The target is an AlpA family phage regulatory protein from Burkholderiales.

Target sequence: MKAVVRIKDIASTPNKTGILPVSPATVWRWVRDGKFPQPFKLSAGVTAWHAADIEQFIAASSAASA

Starting nanobody, numbered sequentially along the chain: EVQLVESGGGLVQPGGSLRLSCAASGFTFSDSIMSWVRQAPGKGLEWVSYILPNEGYSNYADSVKGRFTISRDNSKNTLYLQMNSLRAEDTASYYCARLDFGDPISVVWGQGTLVTVSS

Backbone model:
């Protein structure tokens, strides 16, 4: 996984499978609701995440209590 | 109904190896993110490894990197954990986990398989 990832790397569409089996809209809803790692601006108009934050999200989700 | 059944646990000496299996049913295994988690006696759940459905990208907790290998066989709906160079601190019940990215996000675990690493 690249050290920095974009929404197109994280989310899935019918034509492209991303890291998570969820739509871009779902990822942005999770960000808005505080349920997903917050992104940062890589440059003007470019929003990104550290890959380590995505990996921690998956790991933490696996160990979460029912 | 989602079912996960772990097997392959047992008693092993330090430095030994074990291979865990998890038989999965009741969901589309090939589309699922799968994980191993463990619980040592008297402790909380600890994430061990996950594997993505596509291309088999995987990641590991630092405590097991280089010693454990997660793999999957989508034709058999089976998840594996190869554990090498086992240490006493690896003693735990190991659970196969399926992540469901619904709303809310949820996890299904199996019954677990006990791994005891002792001299």
């Amino acid at each position: 996984m690249k050290a920095v990832v974009r929404i197109k790397d994280i989310a899935s569409t019918p034509n492209k499978t991303g890291i998570l089996p969820v739509s871009p809209a779902t990822v942005w809803r999770w960000v808005r609701d505080g349920k997903f790692p917050q992104p940062f601006k890589l440059s003007a108009g470019v929003t990104a995440w550290h890959a380590a934050d995505i990996e921690q999200f998956i790991a933490a989700s696996s160990a979460a209590s029912a | 109904e989602v079912q996960l059944v772990e097997s392959g646990g047992g008693l092993v000496q330090p430095g030994g190896s074990l291979r865990l299996s998890c038989a999965a049913s009741g969901f589309t295994f090939s589309d699922s993110i799968m994980s191993w988690v463990r619980q040592a006696p008297g402790k909380g759940l600890e994430w061990v490894s996950y594997i993505l459905p596509n291309e088999g990208y995987s990641n590991y907790a630092d405590s097991v990197k280089g010693r454990f290998t997660i793999s999957r066989d989508n034709s058999k709906n089976t998840l594996y954990l190869q554990m090498n160079s086992l240490r006493a601190e690896d003693t735990a019940s190991y659970y196969c986990a399926r992540l469901d990215f619904g709303d809310p996000i949820s996890v299904v675990w199996g019954q677990g398989t006990l791994v005891t690493v002792s001299s």

All structures and binding outcomes here are computed predictions, not measurements.

In the first step, Tyr50Phe in the binder's CDR2 raises predicted binding. Either ring rests against Glu55 and Ile58 on a target helix, which suggests that the hydroxyl is dispensable. The gain may come from new packing elsewhere, of binder Leu45 against target Ala63 and binder Tyr57 against target Glu55. This variant becomes the working design.

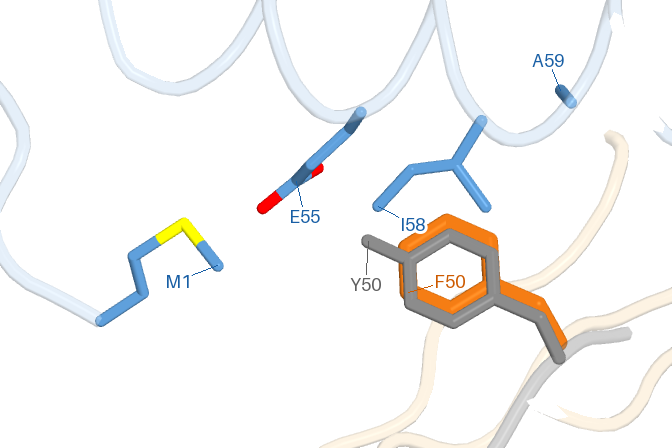
Tyr50Phe, with the old side chain gray, the new one orange, and target Met1, Glu55, Ile58 and Ala59 blue. In every panel, a dashed line is a polar contact in that particular model; only those that persist from model to model count as bonds in the text.

Once the binder takes Glu55Asp, Ile105Pro and Val107Ala, binding is expected to increase. Its residue 55 has no lasting target contact in either form. In CDR3, Pro105 lies against target Trp30 and Phe57 as isoleucine did, while Ala107 keeps the packing with target Ser62 and adds a main-chain hydrogen bond to Ala64. A smaller side chain may let the backbones approach, though this step cannot apportion credit. All three mutations are kept.

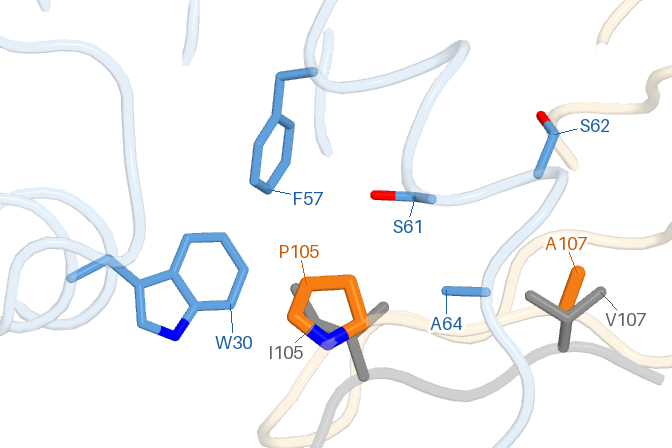
Ile105Pro and Val107Ala beside target Trp30, Phe57, Ser62 and Ala64.

Next come Phe101Tyr, Asp103Glu and Ser106Arg in CDR3, and the result is modelled as a looser binder than the working design. Tyr101 retains target Pro21 and Val22 but loses Leu20. Glu103 preserves the salt bridges to target Arg29 and Lys35 and adds a hydrogen bond to Trp30, and Arg106 engages more of the target's tail, Ala64 to Ala66. A hydroxyl may suit the nonpolar patch poorly, but the mostly richer contacts do not explain the decline. None of these mutations is retained.

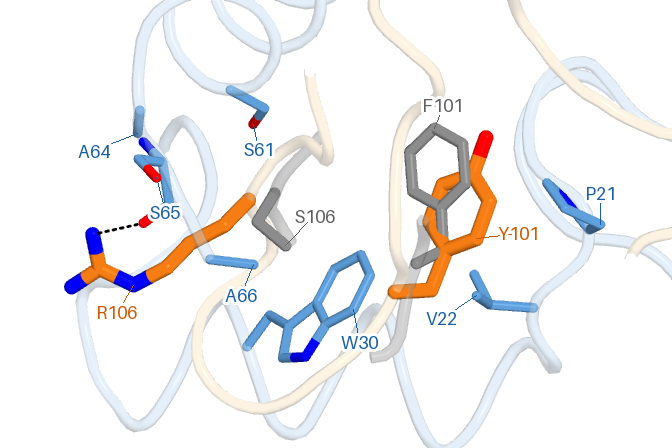
Phe101Tyr and Ser106Arg with target Pro21, Val22, Trp30 and Ala64 to Ala66.

The Asn54Tyr variant is predicted to bind about as well as the working design. Both versions of this CDR2 residue touch Thr17 in a target loop, and the larger ring finds no further partner. Asn54 stays.

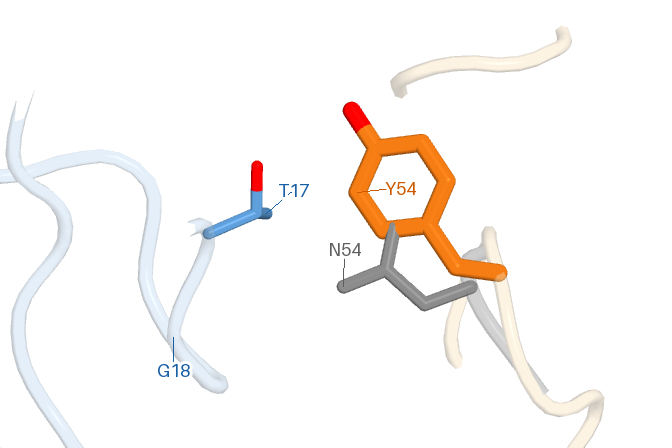
Asn54Tyr near target Thr17 and Gly18.

The mutant combining Tyr57Phe, Asp103Val and Ser106Asp looks like a large setback in predicted binding. Phe57 still meets target Met1 and Glu55 but lacks the hydroxyl that bonded to Glu55. Val103 gives up the salt bridges to target Arg29 and Lys35, and Asp106 only grazes the target where serine lay against Ser65 and Ala66. Lost polar pairing is a plausible cause, though no single mutation can be blamed. The set is discarded.

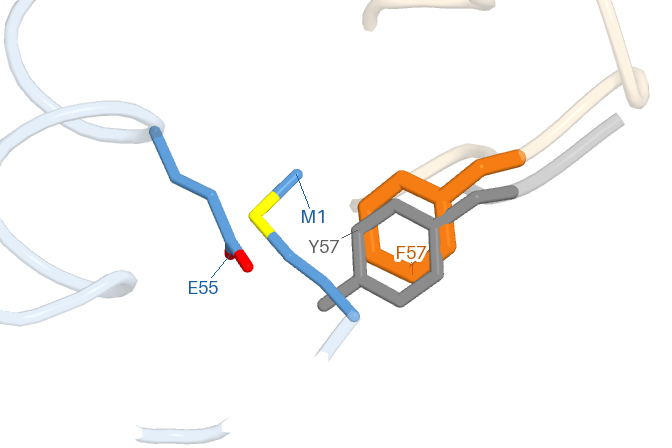
Tyr57Phe beside target Met1 and Glu55.

By the model's reckoning, Asn54Gln gives about as good a binder as the working design. Glutamine keeps the contact with target Thr17 and adds a hydrogen bond to the backbone of Gly18. That bond may merely replace one to water, and the mutation is not adopted.

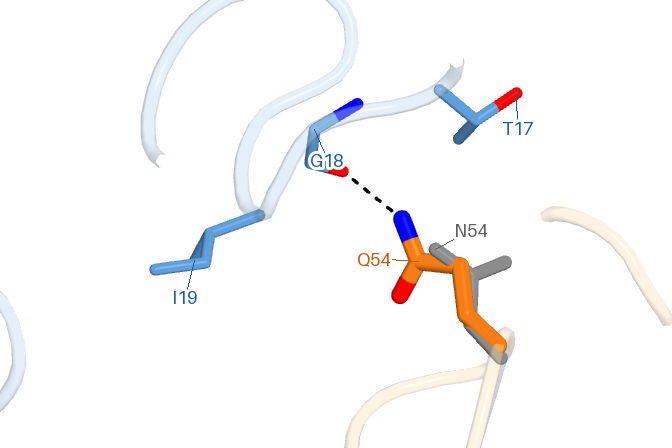
Asn54Gln with target Thr17, Gly18 and Ile19.

Here Ser106His raises predicted binding. Serine touches target Ser65 and Ala66, whereas histidine also reaches Ala64. Binder Ala107 gains a main-chain hydrogen bond to target Ser61, and binder Ile33 takes over from Leu99 against target Ile58. The ring plausibly offers the tail a broader surface to settle on. Arginine reached the same residues earlier, but its companion mutations obscure its own effect. His106 joins the working design.

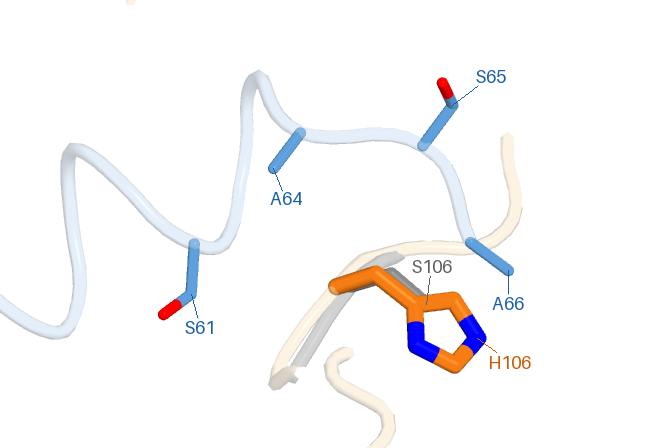
Ser106His beside target Ser61, Ala64, Ser65 and Ala66.

With Phe50Tyr, Asn54Gly and His106Ser in place, binding is expected to fall far below that of the working design. Tyr50 now forms a hydrogen bond to target Glu55, but Gly54 lets go of target Thr17 and Ser106 of target Ala64. The bond between binder Ala107 and target Ser61 also disappears. Undoing two favorable mutations probably accounts for part of the drop, with glycine's share unknown. The working design stands.

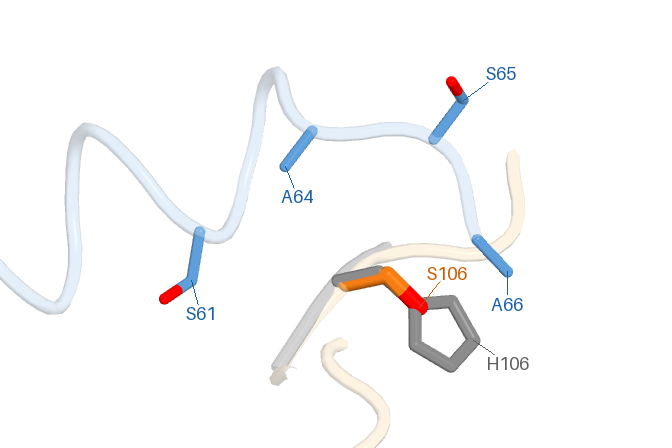
His106Ser with target Ser61 and Ala64 to Ala66.

The next mutation is Asn54Thr, and the resulting binder is computed to be about as tight as the working design. Threonine touches target Thr17 just as asparagine, tyrosine and glutamine do, so this contact seems to ask little of side-chain shape. Asn54 again remains.

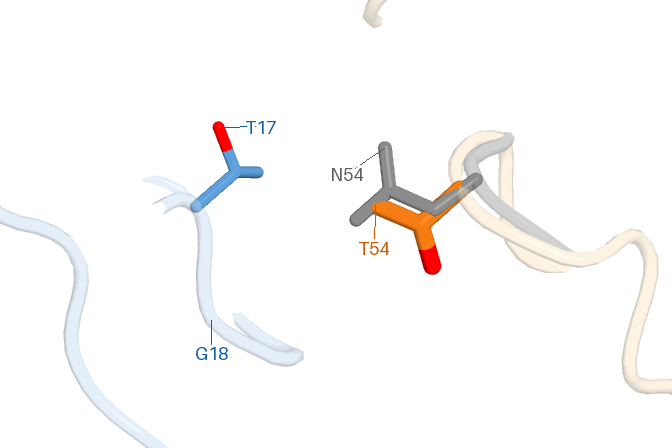
Asn54Thr next to target Thr17 and Gly18.

The Leu99Ser variant is a weaker binder in the prediction. Leucine in CDR3 covers Ser61 and Ser62 of the target helix, while the short serine only brushes Ser61. The hydrogen bond from binder Ser35 to target Ser62 goes too, as does the contact of binder Phe101 with target Val22. Leucine's bulk appears to help seat its neighbors, even against polar residues, and it is kept.

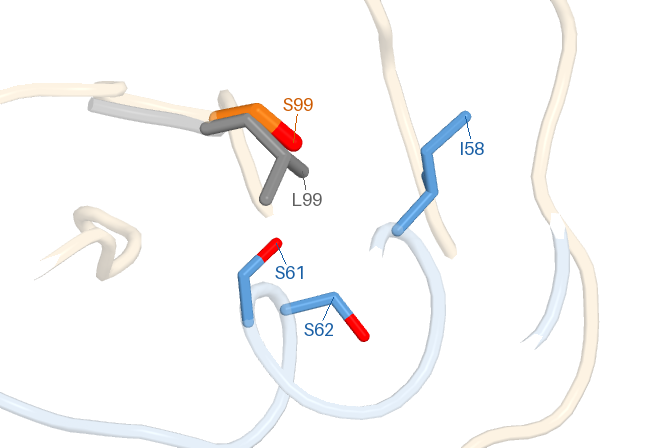
Leu99Ser with target Ile58, Ser61 and Ser62.

The mutant carrying Leu52Asn, Tyr57Arg and Ala107Val looks like a severe loss in modelled binding. In the working design, Leu52 lies against target Ile19, Tyr57 holds target Met1 and Glu55, and Ala107 pairs with the target backbone. The variant cannot be placed reliably on the target, so its contacts are unknown and offer no explanation. It is set aside.

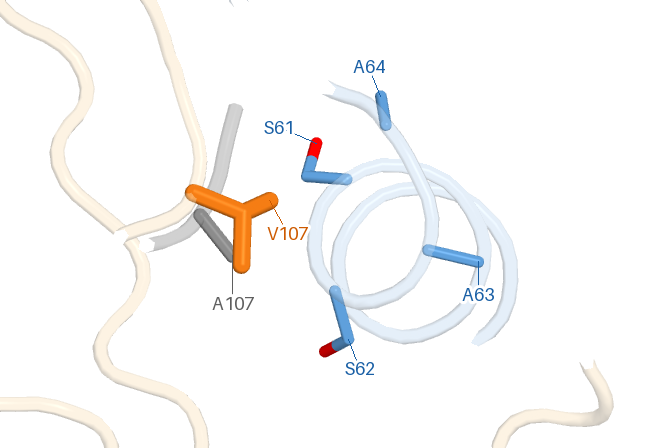
Ala107Val, with the variant laid onto the earlier design's pose, beside target Ser61 to Ala64.

As the model has it, Ala107Gln makes a much weaker binder. Alanine sits against target Ser62 while its main chain bonds to Ser61 and Ala64. Glutamine keeps only a glancing touch on Ser61, and binder Pro105 parts from target Phe57. The likely reason is that a long side chain holds the backbones apart. Ala107 is retained.

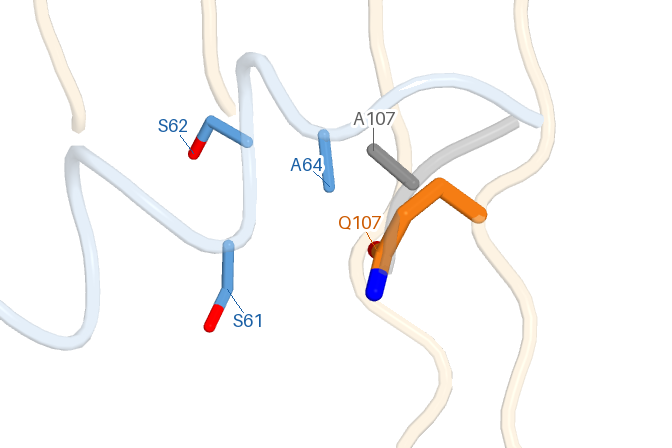
Ala107Gln near target Ser61, Ser62 and Ala64.

Here Phe101Gly sharply lowers predicted binding. In the working design the phenyl ring spans a hydrophobic patch formed by target Leu20, Pro21, Val22, Trp30 and Phe57. Glycine, having no side chain, scarcely reaches Pro21 and Val22 and presumably leaves that surface uncovered. A new hydrogen bond from binder Asn54 to the backbone of target Thr17 does not compensate, and Phe101 stays.

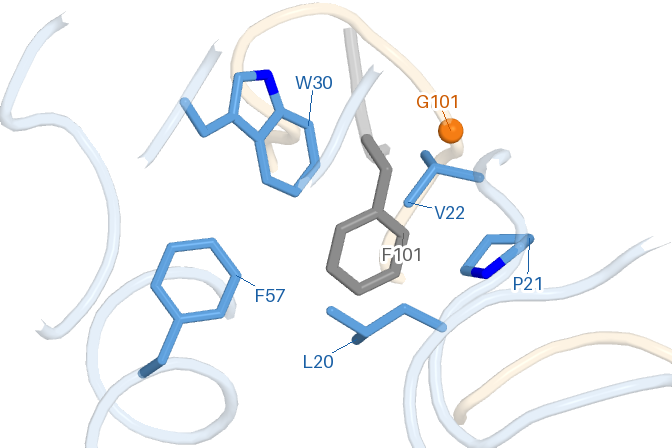
Phe101Gly among target Leu20, Pro21, Val22, Trp30 and Phe57.

Once Ala97Asp is introduced at the base of CDR3, binding is expected to decrease greatly. Both residues make only marginal contact with target Ser62, so the local contacts reveal little. Farther along the loop, however, binder His106 loses target Ala64, Ser65 and Ala66. A larger, polar group may fit poorly here and shift the loop relative to the target's tail. The mutation is dropped.

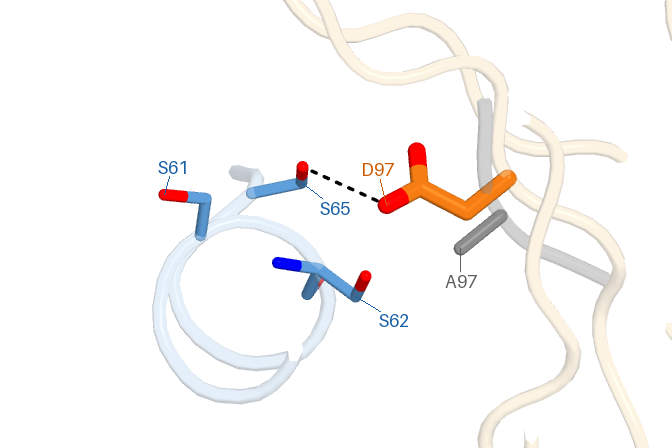
Ala97Asp with target Ser61, Ser62 and Ser65.

This step evaluates Tyr57Asp in CDR2, and the result is predicted to bind more loosely. Tyrosine lies against target Met1 and Glu55 and hydrogen-bonds to the latter. Aspartate trades all this for a bond to the Met1 backbone, and binder Asn59 stops packing against target Glu55. Losing the ring and bringing a negative charge near that glutamate probably both cost something. Tyr57 remains.

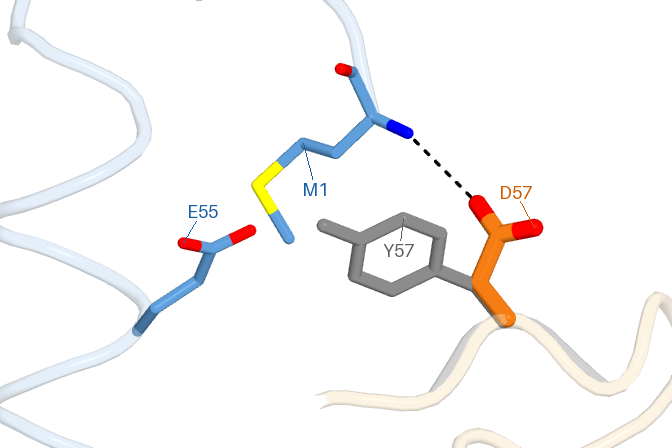
Tyr57Asp next to target Met1 and Glu55.

The Ala107Val variant is computed to be a far weaker binder than the working design. Valine still touches target Ser62, but the main-chain bonds to Ser61 and Ala64 vanish. Binder Pro105 also loses target Phe57, and His106 loses target Ala64 and Ser65. This lone reversal supports the idea that alanine contributed to the second step's gain, and that even modest branching obstructs the backbone pairing. Alanine is kept.

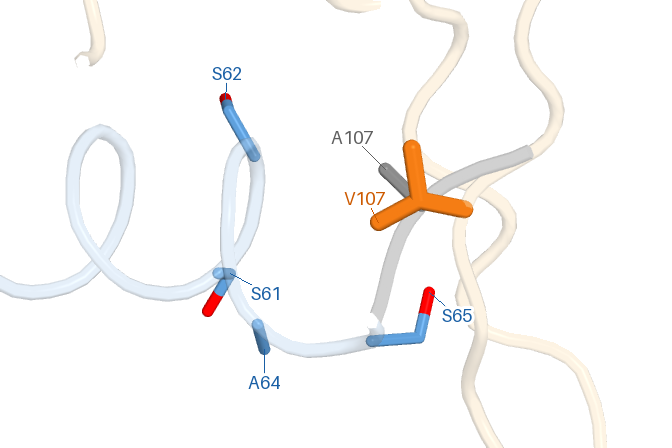
Ala107Val with target Ser61, Ser62, Ala64 and Ser65.

The Ala97Gln mutant looks like a major retreat in predicted affinity. Where alanine hardly meets target Ser62, glutamine presses against it and hydrogen-bonds to its side chain and backbone. Yet binder Ile33, Leu99 and Phe101 lose target Ile58, Ser61 and Val22, respectively. Together with the aspartate result, this suggests that a larger polar residue here disturbs the surrounding fit. Ala97 stays.

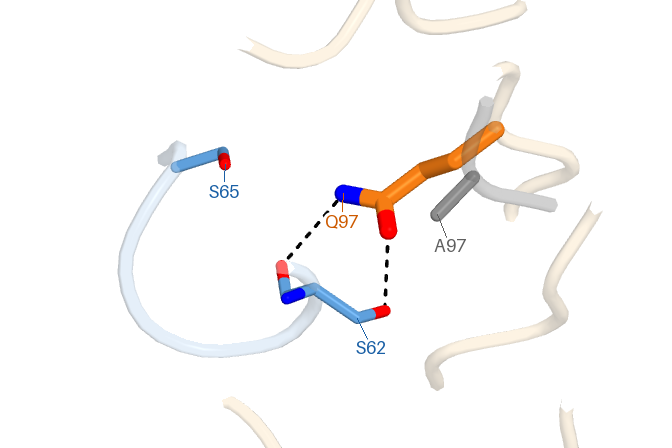
Ala97Gln beside target Ser62 and Ser65.

The best design overall is the one reached in the seventh step, carrying Tyr50Phe, Glu55Asp, Ile105Pro, Ser106His and Val107Ala. It is predicted to bind far better than the starting nanobody, and its interface is modelled with confidence.

Final sequence: EVQLVESGGGLVQPGGSLRLSCAASGFTFSDSIMSWVRQAPGKGLEWVSFILPNDGYSNYADSVKGRFTISRDNSKNTLYLQMNSLRAEDTASYYCARLDFGDPPHAVWGQGTLVTVSS

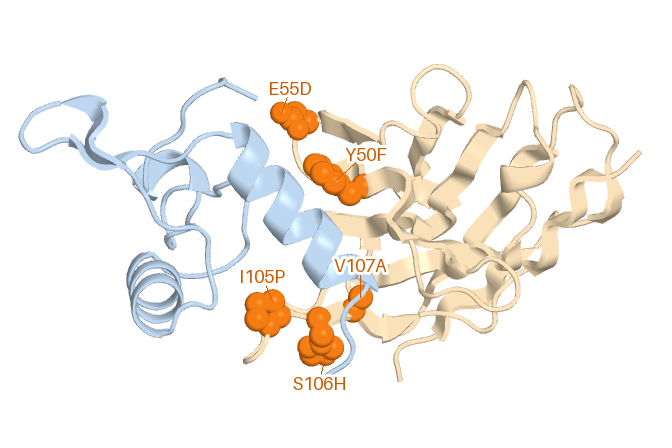
The final complex, with the target pale blue, the binder pale orange and the side chains that differ from the start as orange spheres.

For this target, the predictions favor a binder that covers the hydrophobic patch and fits closely around the end of the last helix. On the binder, that means a large nonpolar ring at 101, with Pro105 alongside on target Trp30 and Phe57, and leucine's bulk at 99. Alanine at 107 allows backbone pairing with target Ser61 and Ala64, while histidine at 106 supports the tail. Binder Ser35 and the framework residues Val37, Trp47 and Trp109 also line the helix, though their importance is untested.

In CDR2, the predictions favor phenylalanine at 50 and tyrosine at 57 around target Glu55, whereas binder position 54 accepts several side chains without benefit. An acidic residue at binder 103 complements target Arg29, although no step isolates its contribution.

The changes to avoid are enlarging binder residues 97 or 107, stripping bulk from 99 or 101, and replacing the ring at 57 with an acid. An added hydrogen bond is not expected to strengthen binding when it comes at the price of the surrounding packing.